Swapping side chains on a minibinder for a deazaflavin-dependent oxidoreductase

The target is a bacterial deazaflavin-dependent oxidoreductase of the nitroreductase family.

Target sequence: MTAKGAKSGEAITTPLVCGREGEDCIVVGSKGGAPTHPTWLGNIKANPEVEVEVPTDGGTEKFKARAHVVDDRAERDRLYAEMTKIWPPFADYQKRTDRLIPVVRLERHQ

Starting binder: MNYNFKLEQDGITYKVFLLDDVSSDDWLAGMAVDEKTGNMYPVLKKPNEEYRVFESDKDFTDALYQ

Modelled complex:
């Protein structure tokens, strides 16, 4: 995921586990269960238009998306559980912190 | 997608992809892709230790919390 820095405006590329839901990507702000949120969360809240690069059979695909932090708790919990199917240690990361690890939907532009 | 570096372990060469959300301030983690088979495995770097590729998520989690 590539997003603009909130203060600098420069492009910042962050490699993340990417879940797929339809044409959208799902990412989490787990940072290994660290006690504070990752910097990219603040960046996407300030500048929600991002670029996503995902693996494909023949290389990679890039697309533009709008980032939405999932506010509904039931939806957040559902999506986080889907992410633990991709990277099972995510479940342990949530147990290690008091913060609710945010779930972010990267909604692909048509 | 470009890998960060290559790693050899037990005669196998892996392309290593470090990931921000699976890493913390105290360790680096990500995916190791067997260059010959394309199979993916978790990789961990704890302080003062070498990178280690694990055969399972359980072995990775066990090593992480030692």
């Amino acid at each position: 995921m590539t997003a603009k820095g909130a203060k600098s405006g420069e492009a910042i590329t962050t490699p993340l586990v990417c879940g797929r839901e339809g044409e959208d990507c799902i990412v989490v702000g787990s940072k290994g269960g660290a006690p504070t949120h990752p910097t990219w969360l603040g960046n996407i809240k300030a500048n929600p238009e991002v670029e996503v690069e995902v693996p494909t059979d023949g290389g990679t695909e890039k697309f533009k998306a709008r980032a939405h932090v999932v506010d509904d708790r039931a939806e957040r919990d559902r999506l986080y559980a889907e992410m633990t199917k991709i990277w099972p240690p995510f479940a342990d990361y949530q147990k290690r912190t008091d913060r609710l690890i945010p779930v972010v939907r990267l909604e692909r532009h048509q | 997608m470009n890998y960060n570096f290559k790693l050899e372990q037990d005669g196998i060469t892996y392309k290593v992809f470090l990931l921000d959300d699976v890493s913390s301030d105290d360790w680096l983690a990500g995916m190791a892709v067997d260059e010959k088979t394309g199979n993916m495995y978790p990789v961990l770097k704890k302080p003062n230790e070498e990178y280690r590729v694990f055969e399972s998520d359980k072995d990775f989690t066990d090593a992480l919390y030692q």

Every structure and binding outcome here is a computed prediction, and none has been measured.

Q: What does D57F, in the binder's helix, do to the starting design?

A: The modelled interface improves. Aspartate touches only the target's P88, while phenylalanine lies against W87, P88 and P89. Tryptophan and proline rings offer a largely nonpolar surface, which probably suits an aromatic neighbor better than a charged one. This mutant becomes the parent, the best design so far and the base for further swaps.

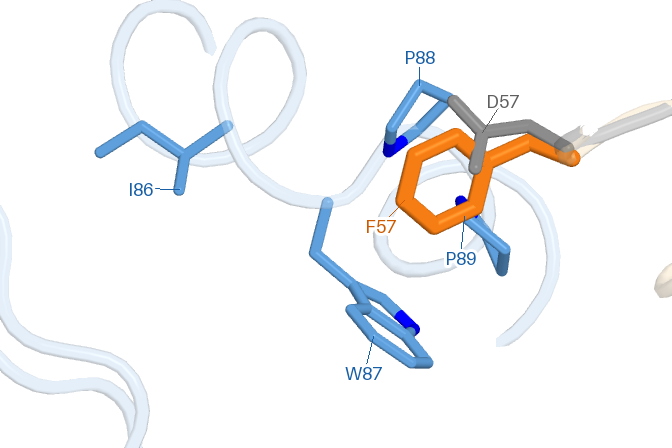
D57F near target I86, W87, P88 and P89, with the old side chain in gray, the new one in orange and the target's residues in blue. In every panel, a dashed line is a polar contact in that particular model; the description keeps to bonds found in a majority of the models.

Q: How does D21E, in a binder loop, compare with the parent?

A: The modelled interaction gets much weaker, and the mutant cannot be placed reliably on the target. The parent's D21 nestles among target L16, V17 and F90 and hydrogen-bonds to the backbone of V17, while its own backbone bonds to S30, K31 and G32. Glutamate keeps the charge but is one carbon longer, so it may overshoot a closely fitted site. D21 stays.

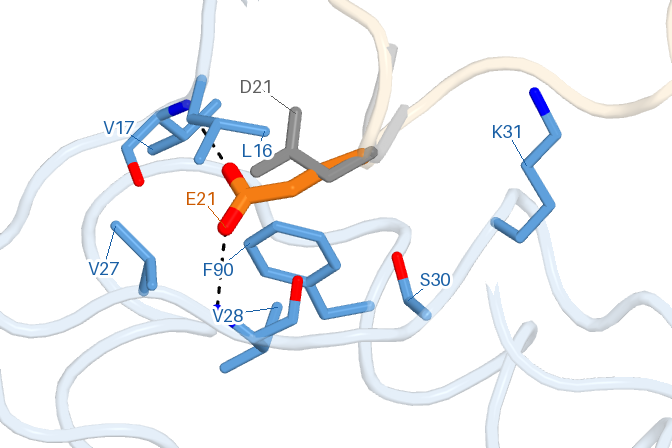
D21E with target L16, V17, V27, V28, S30, K31 and F90.

Q: What about L19I+L64K, one swap in the loop and one in the helix?

A: The modelled interface deteriorates sharply. In the parent, L19 rests against target P15 and L16, and L64 only grazes target Y93. Isoleucine branches closer to the backbone and lysine adds a charge, but with both changed and no dependable binding position, neither can be singled out. Both leucines remain.

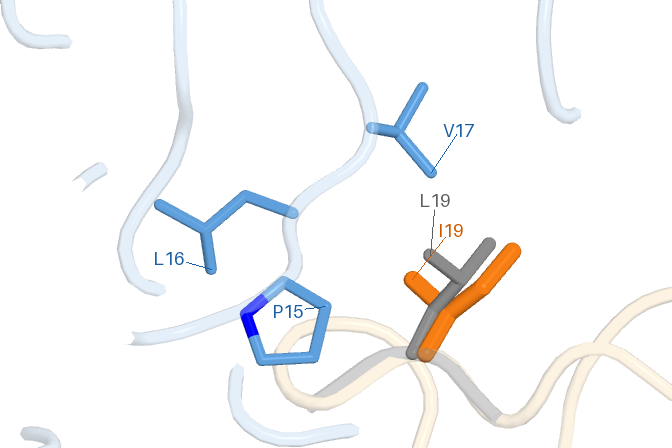
L19I beside target P15, L16 and V17.

Q: What happens with D21A?

A: The modelled interaction becomes far weaker, with no convincing placement of the binder. Alanine should fit easily, but its methyl group cannot make aspartate's hydrogen bond to the backbone of target V17. Together with the glutamate mutant, this suggests that both reach and polarity matter. The parent is kept.

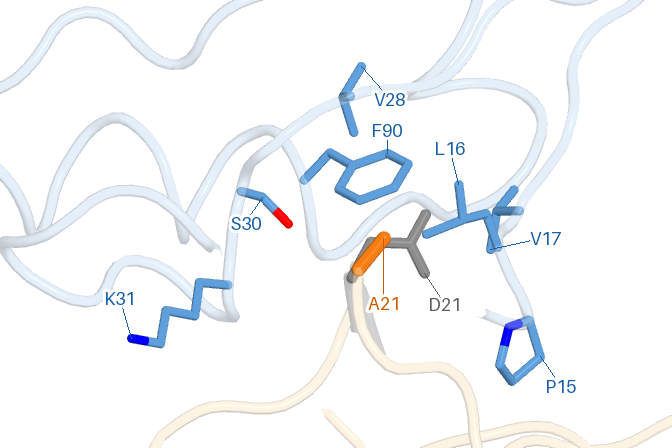
D21A with target P15, L16, V17, V28, S30, K31 and F90.

Q: And D21N?

A: The modelled interface holds about level. Asparagine keeps the hydrogen bonds to target V17 and S30 and adds one to the backbone of V28, but the F90 contact and the backbone bonds to K31 and G32 disappear. Nearby, binder L19 and V22 now touch target V17, and binder D20 hydrogen-bonds to target W40. Gains and losses seem to cancel, so the negative charge looks dispensable if shape and polarity are preserved. The parent retains D21.

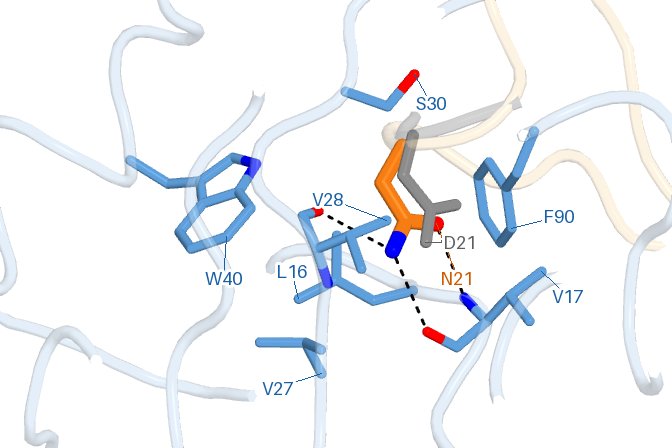
D21N with target L16, V17, V27, V28, S30, W40 and F90.

Q: How does the loop take V22K+W27Y?

A: The modelled interaction weakens greatly, and the binder's position becomes uncertain. The parent's V22 sits against target W87 and F90, with its backbone hydrogen-bonded to Y93, while binder W27 touches target G32. A long, charged lysine could be awkward among those aromatic rings, but the tyrosine may contribute too. Neither swap is carried forward.

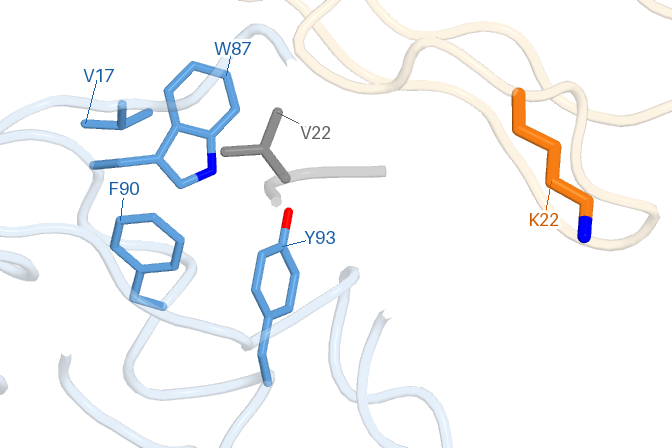
V22K near target V17, W87, F90 and Y93, with the mutant overlaid on the earlier design's pose.

Q: What comes of D21N+V22A, at neighboring loop positions?

A: This pair makes the modelled interaction stronger. N21 hydrogen-bonds to the backbones of target V17 and V28, keeps its backbone bond to S30, and this time retains the F90 contact. A22 gives up valine's contact with F90 but still touches W87 and bonds to Y93 through its backbone. Binder L19 again reaches target V17, and binder D20 bonds to target W40.

Since D21N alone changes little, alanine appears to make the difference, at least alongside asparagine. Perhaps the smaller side chain lets the loop settle more comfortably. The double mutant is the new parent.

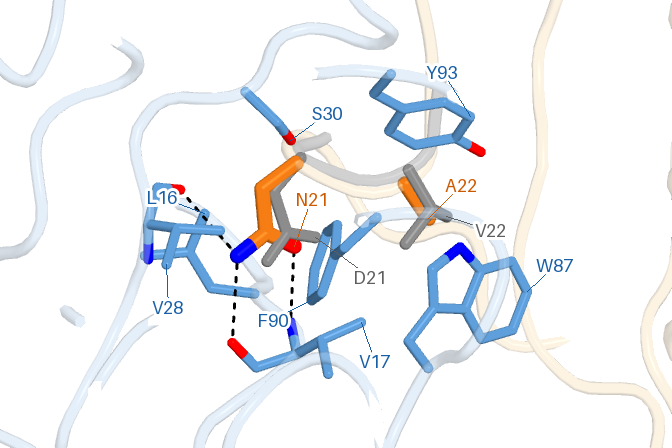
D21N+V22A with target L16, V17, V28, S30, W87, F90 and Y93.

Q: Where does W27Q, farther along the loop, leave things?

A: The modelled interface deteriorates severely, leaving no trustworthy arrangement of the complex. In this parent, W27 touches both G32 and Y93 of the target. Glutamine is flexible and polar, and probably cannot replace a flat ring against the tyrosine. The swap is dropped.

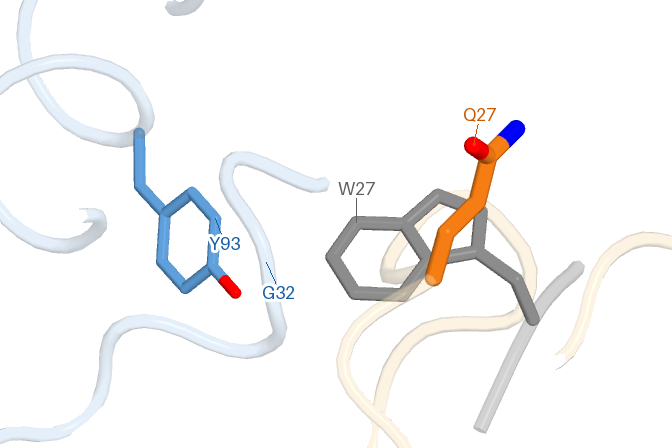
W27Q near target G32 and Y93, with the mutant overlaid on the earlier design's pose.

Q: What is the effect of S23E, in the same loop?

A: A much weaker modelled interaction results, and the binder finds no reliable position. S23 meets target G32 through a hydrogen bond between backbones, which glutamate could in principle also make, so the contacts do not explain the loss. The larger, charged side chain might crowd the loop or alter its shape. S23 is retained.

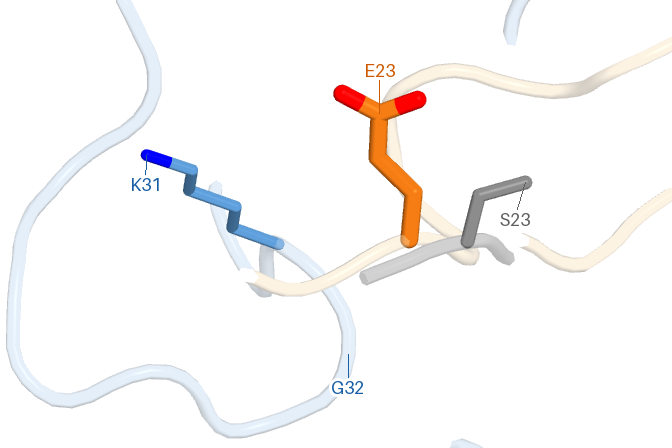
S23E beside target K31 and G32.

Q: Back in the helix, what does F60E do?

A: The modelled interface deteriorates by a wide margin. F60 lies against target W87 and P89, whereas glutamate only brushes P89. The contacts of binder P42 with target W87 and binder M1 with target P55 also vanish. The ring probably both covers nonpolar surface and helps seat the rest of the binder, and it stays in the parent.

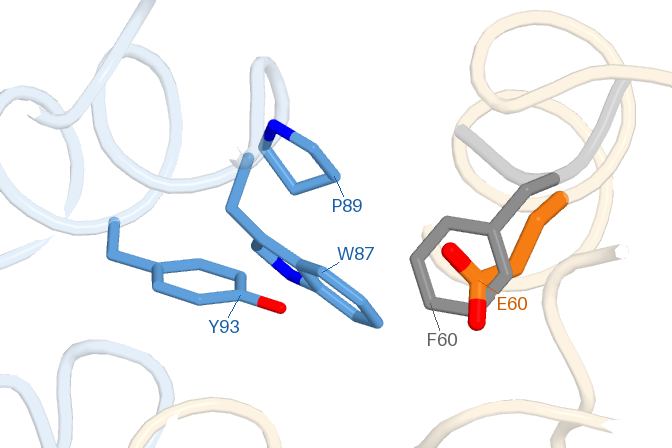
F60E with target W87, P89 and Y93.

Q: How does L18W, in the binder's second strand, fare?

A: The modelled interaction is essentially unchanged. Leucine and tryptophan alike make only glancing contact with target P15, so the extra bulk apparently finds nothing to grip. The parent keeps L18.

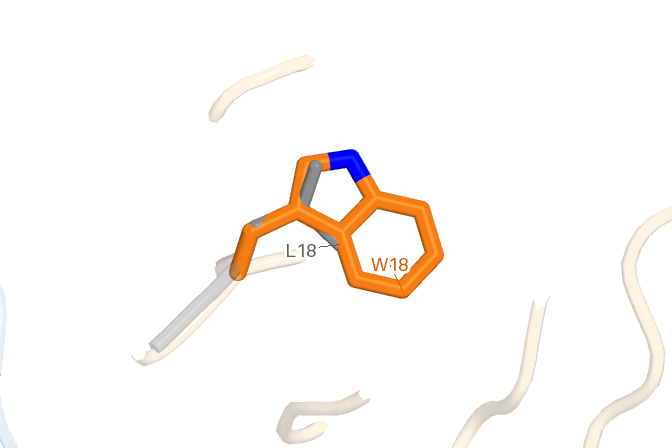
L18W, with no target residue close enough to be drawn.

Q: What does the loop swap W27F bring?

A: The modelled interface improves. Phenylalanine loses tryptophan's contact with target G32 but stays against Y93. Set beside the glutamine mutant, this suggests that an aromatic ring is useful here. The smaller ring may fit more easily, though the contacts alone do not account for the gain. F27 joins the parent.

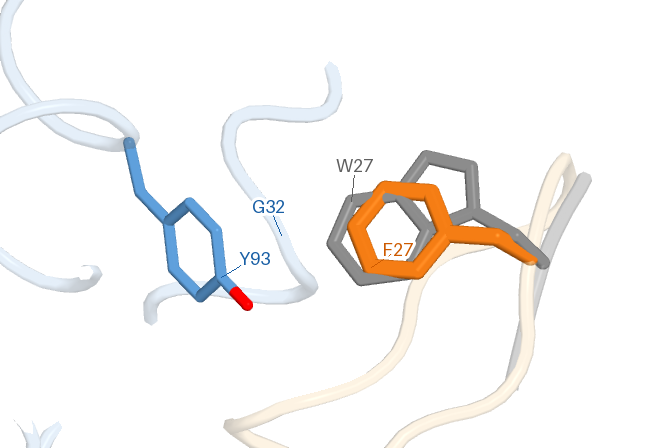
W27F with target G32 and Y93.

Q: What about Y65S, near the end of the helix?

A: The modelled interaction gets weaker. Tyrosine rests against target D92 and R96, while the short serine scarcely reaches R96. Binder S24 gains a hydrogen bond to the backbone of target K31 and binder L64 meets R96, but binder M1 loses target P55. The new contacts apparently do not make up for the missing ring, so Y65 stays.

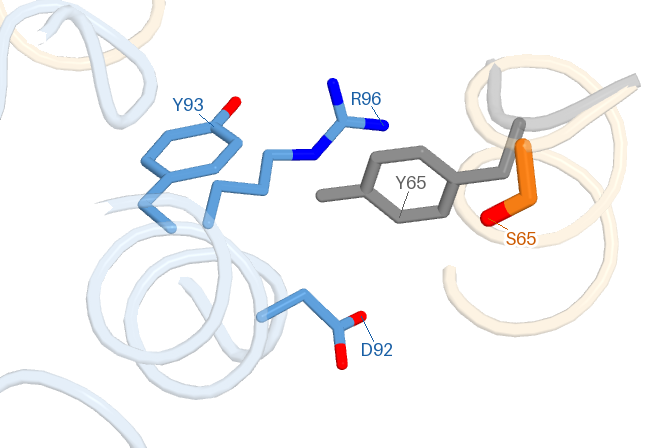
Y65S with target D92, Y93 and R96.

Q: What happens when the helix carries F57E?

A: The modelled interface suffers a large deterioration. Glutamate still touches target P88 and P89, but it loses W87 and brings a negative charge close to target D92. Lost aromatic contact and charge repulsion probably both count, consistent with phenylalanine also outdoing the original aspartate. The parent keeps F57.

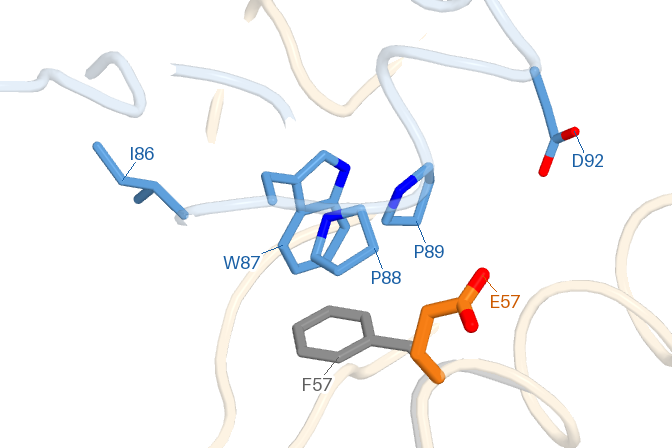
F57E with target I86, W87, P88, P89 and D92.

Q: How does N21I play out in the loop?

A: The modelled interaction is far weaker, and no binding position can be assigned with confidence. Isoleucine might seem suited to the nearby target L16, V17 and F90, but it is branched and cannot make asparagine's hydrogen bonds to the backbones of V17 and V28. Across the residues tried here, the likely requirement is a short side chain with a polar tip. N21 remains.

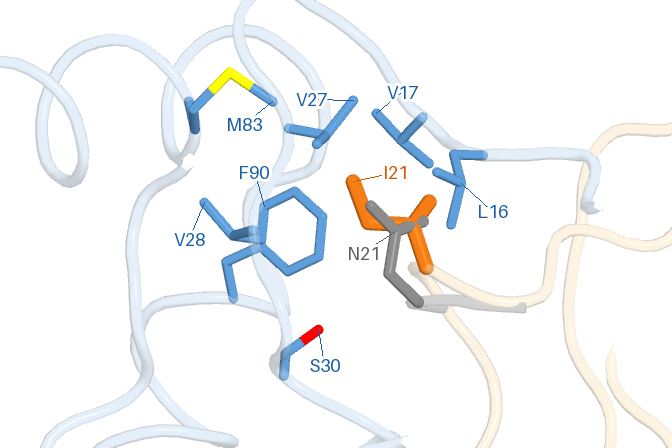
N21I near target L16, V17, V27, V28, S30, M83 and F90, with the mutant overlaid on the earlier design's pose.

Q: And D25E, also in the loop?

A: The modelled interface comes out about the same. Either acid forms a salt bridge with target K31, whose flexible side chain can presumably accommodate the difference in length. The parent keeps D25.

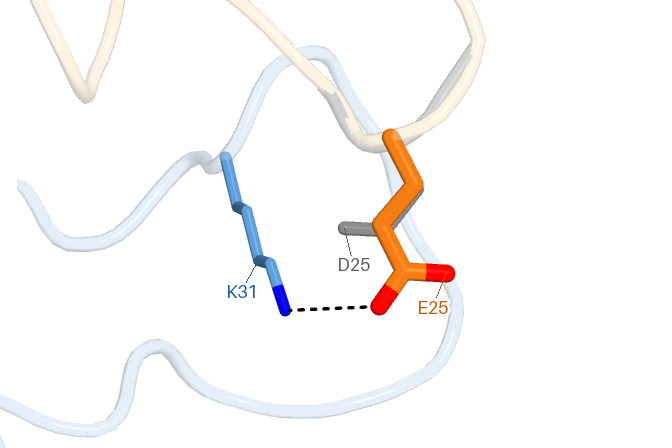
D25E with target K31.

The best design overall is D21N+V22A+W27F+D57F. Its modelled interaction is much stronger than that of the starting binder, and its interface is predicted with confidence.

Final binder: MNYNFKLEQDGITYKVFLLDNASSDDFLAGMAVDEKTGNMYPVLKKPNEEYRVFESFKDFTDALYQ

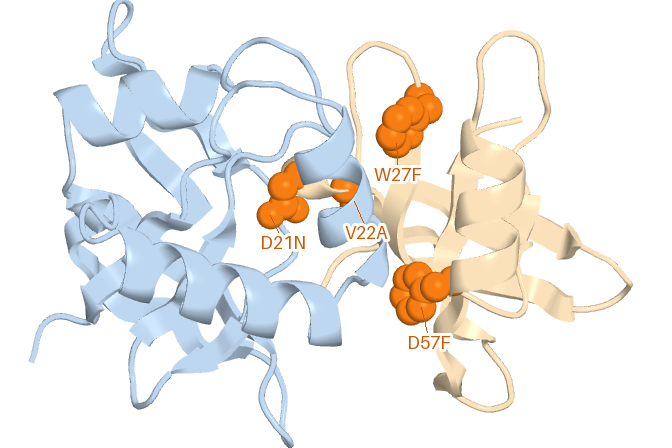
The final complex, with the target in pale blue, the binder in pale orange and side chains that differ from the start as orange spheres.

The predictions favor a binder that pairs a closely fitted loop with an aromatic helix face. In the loop, binder position 21 does best with a short polar side chain, asparagine or aspartate, that can hydrogen-bond to the target backbone at V17. Glutamate, alanine and isoleucine are all strongly disfavored there. Alongside N21, the models prefer a small alanine at 22 by target W87, serine over glutamate at 23, and phenylalanine at 27 against target Y93. Either acid at 25 pairs with target K31. Binder L19 and D20 line target residues T14 to V17, though neither was varied alone.

On the helix, the predictions favor phenylalanines at 57 and 60 over the target's W87 to P89 patch, and tyrosine at 65 against D92 and R96. They argue against acids at 57 or 60, and against trading the rings at 27 or 65 for glutamine or serine, respectively.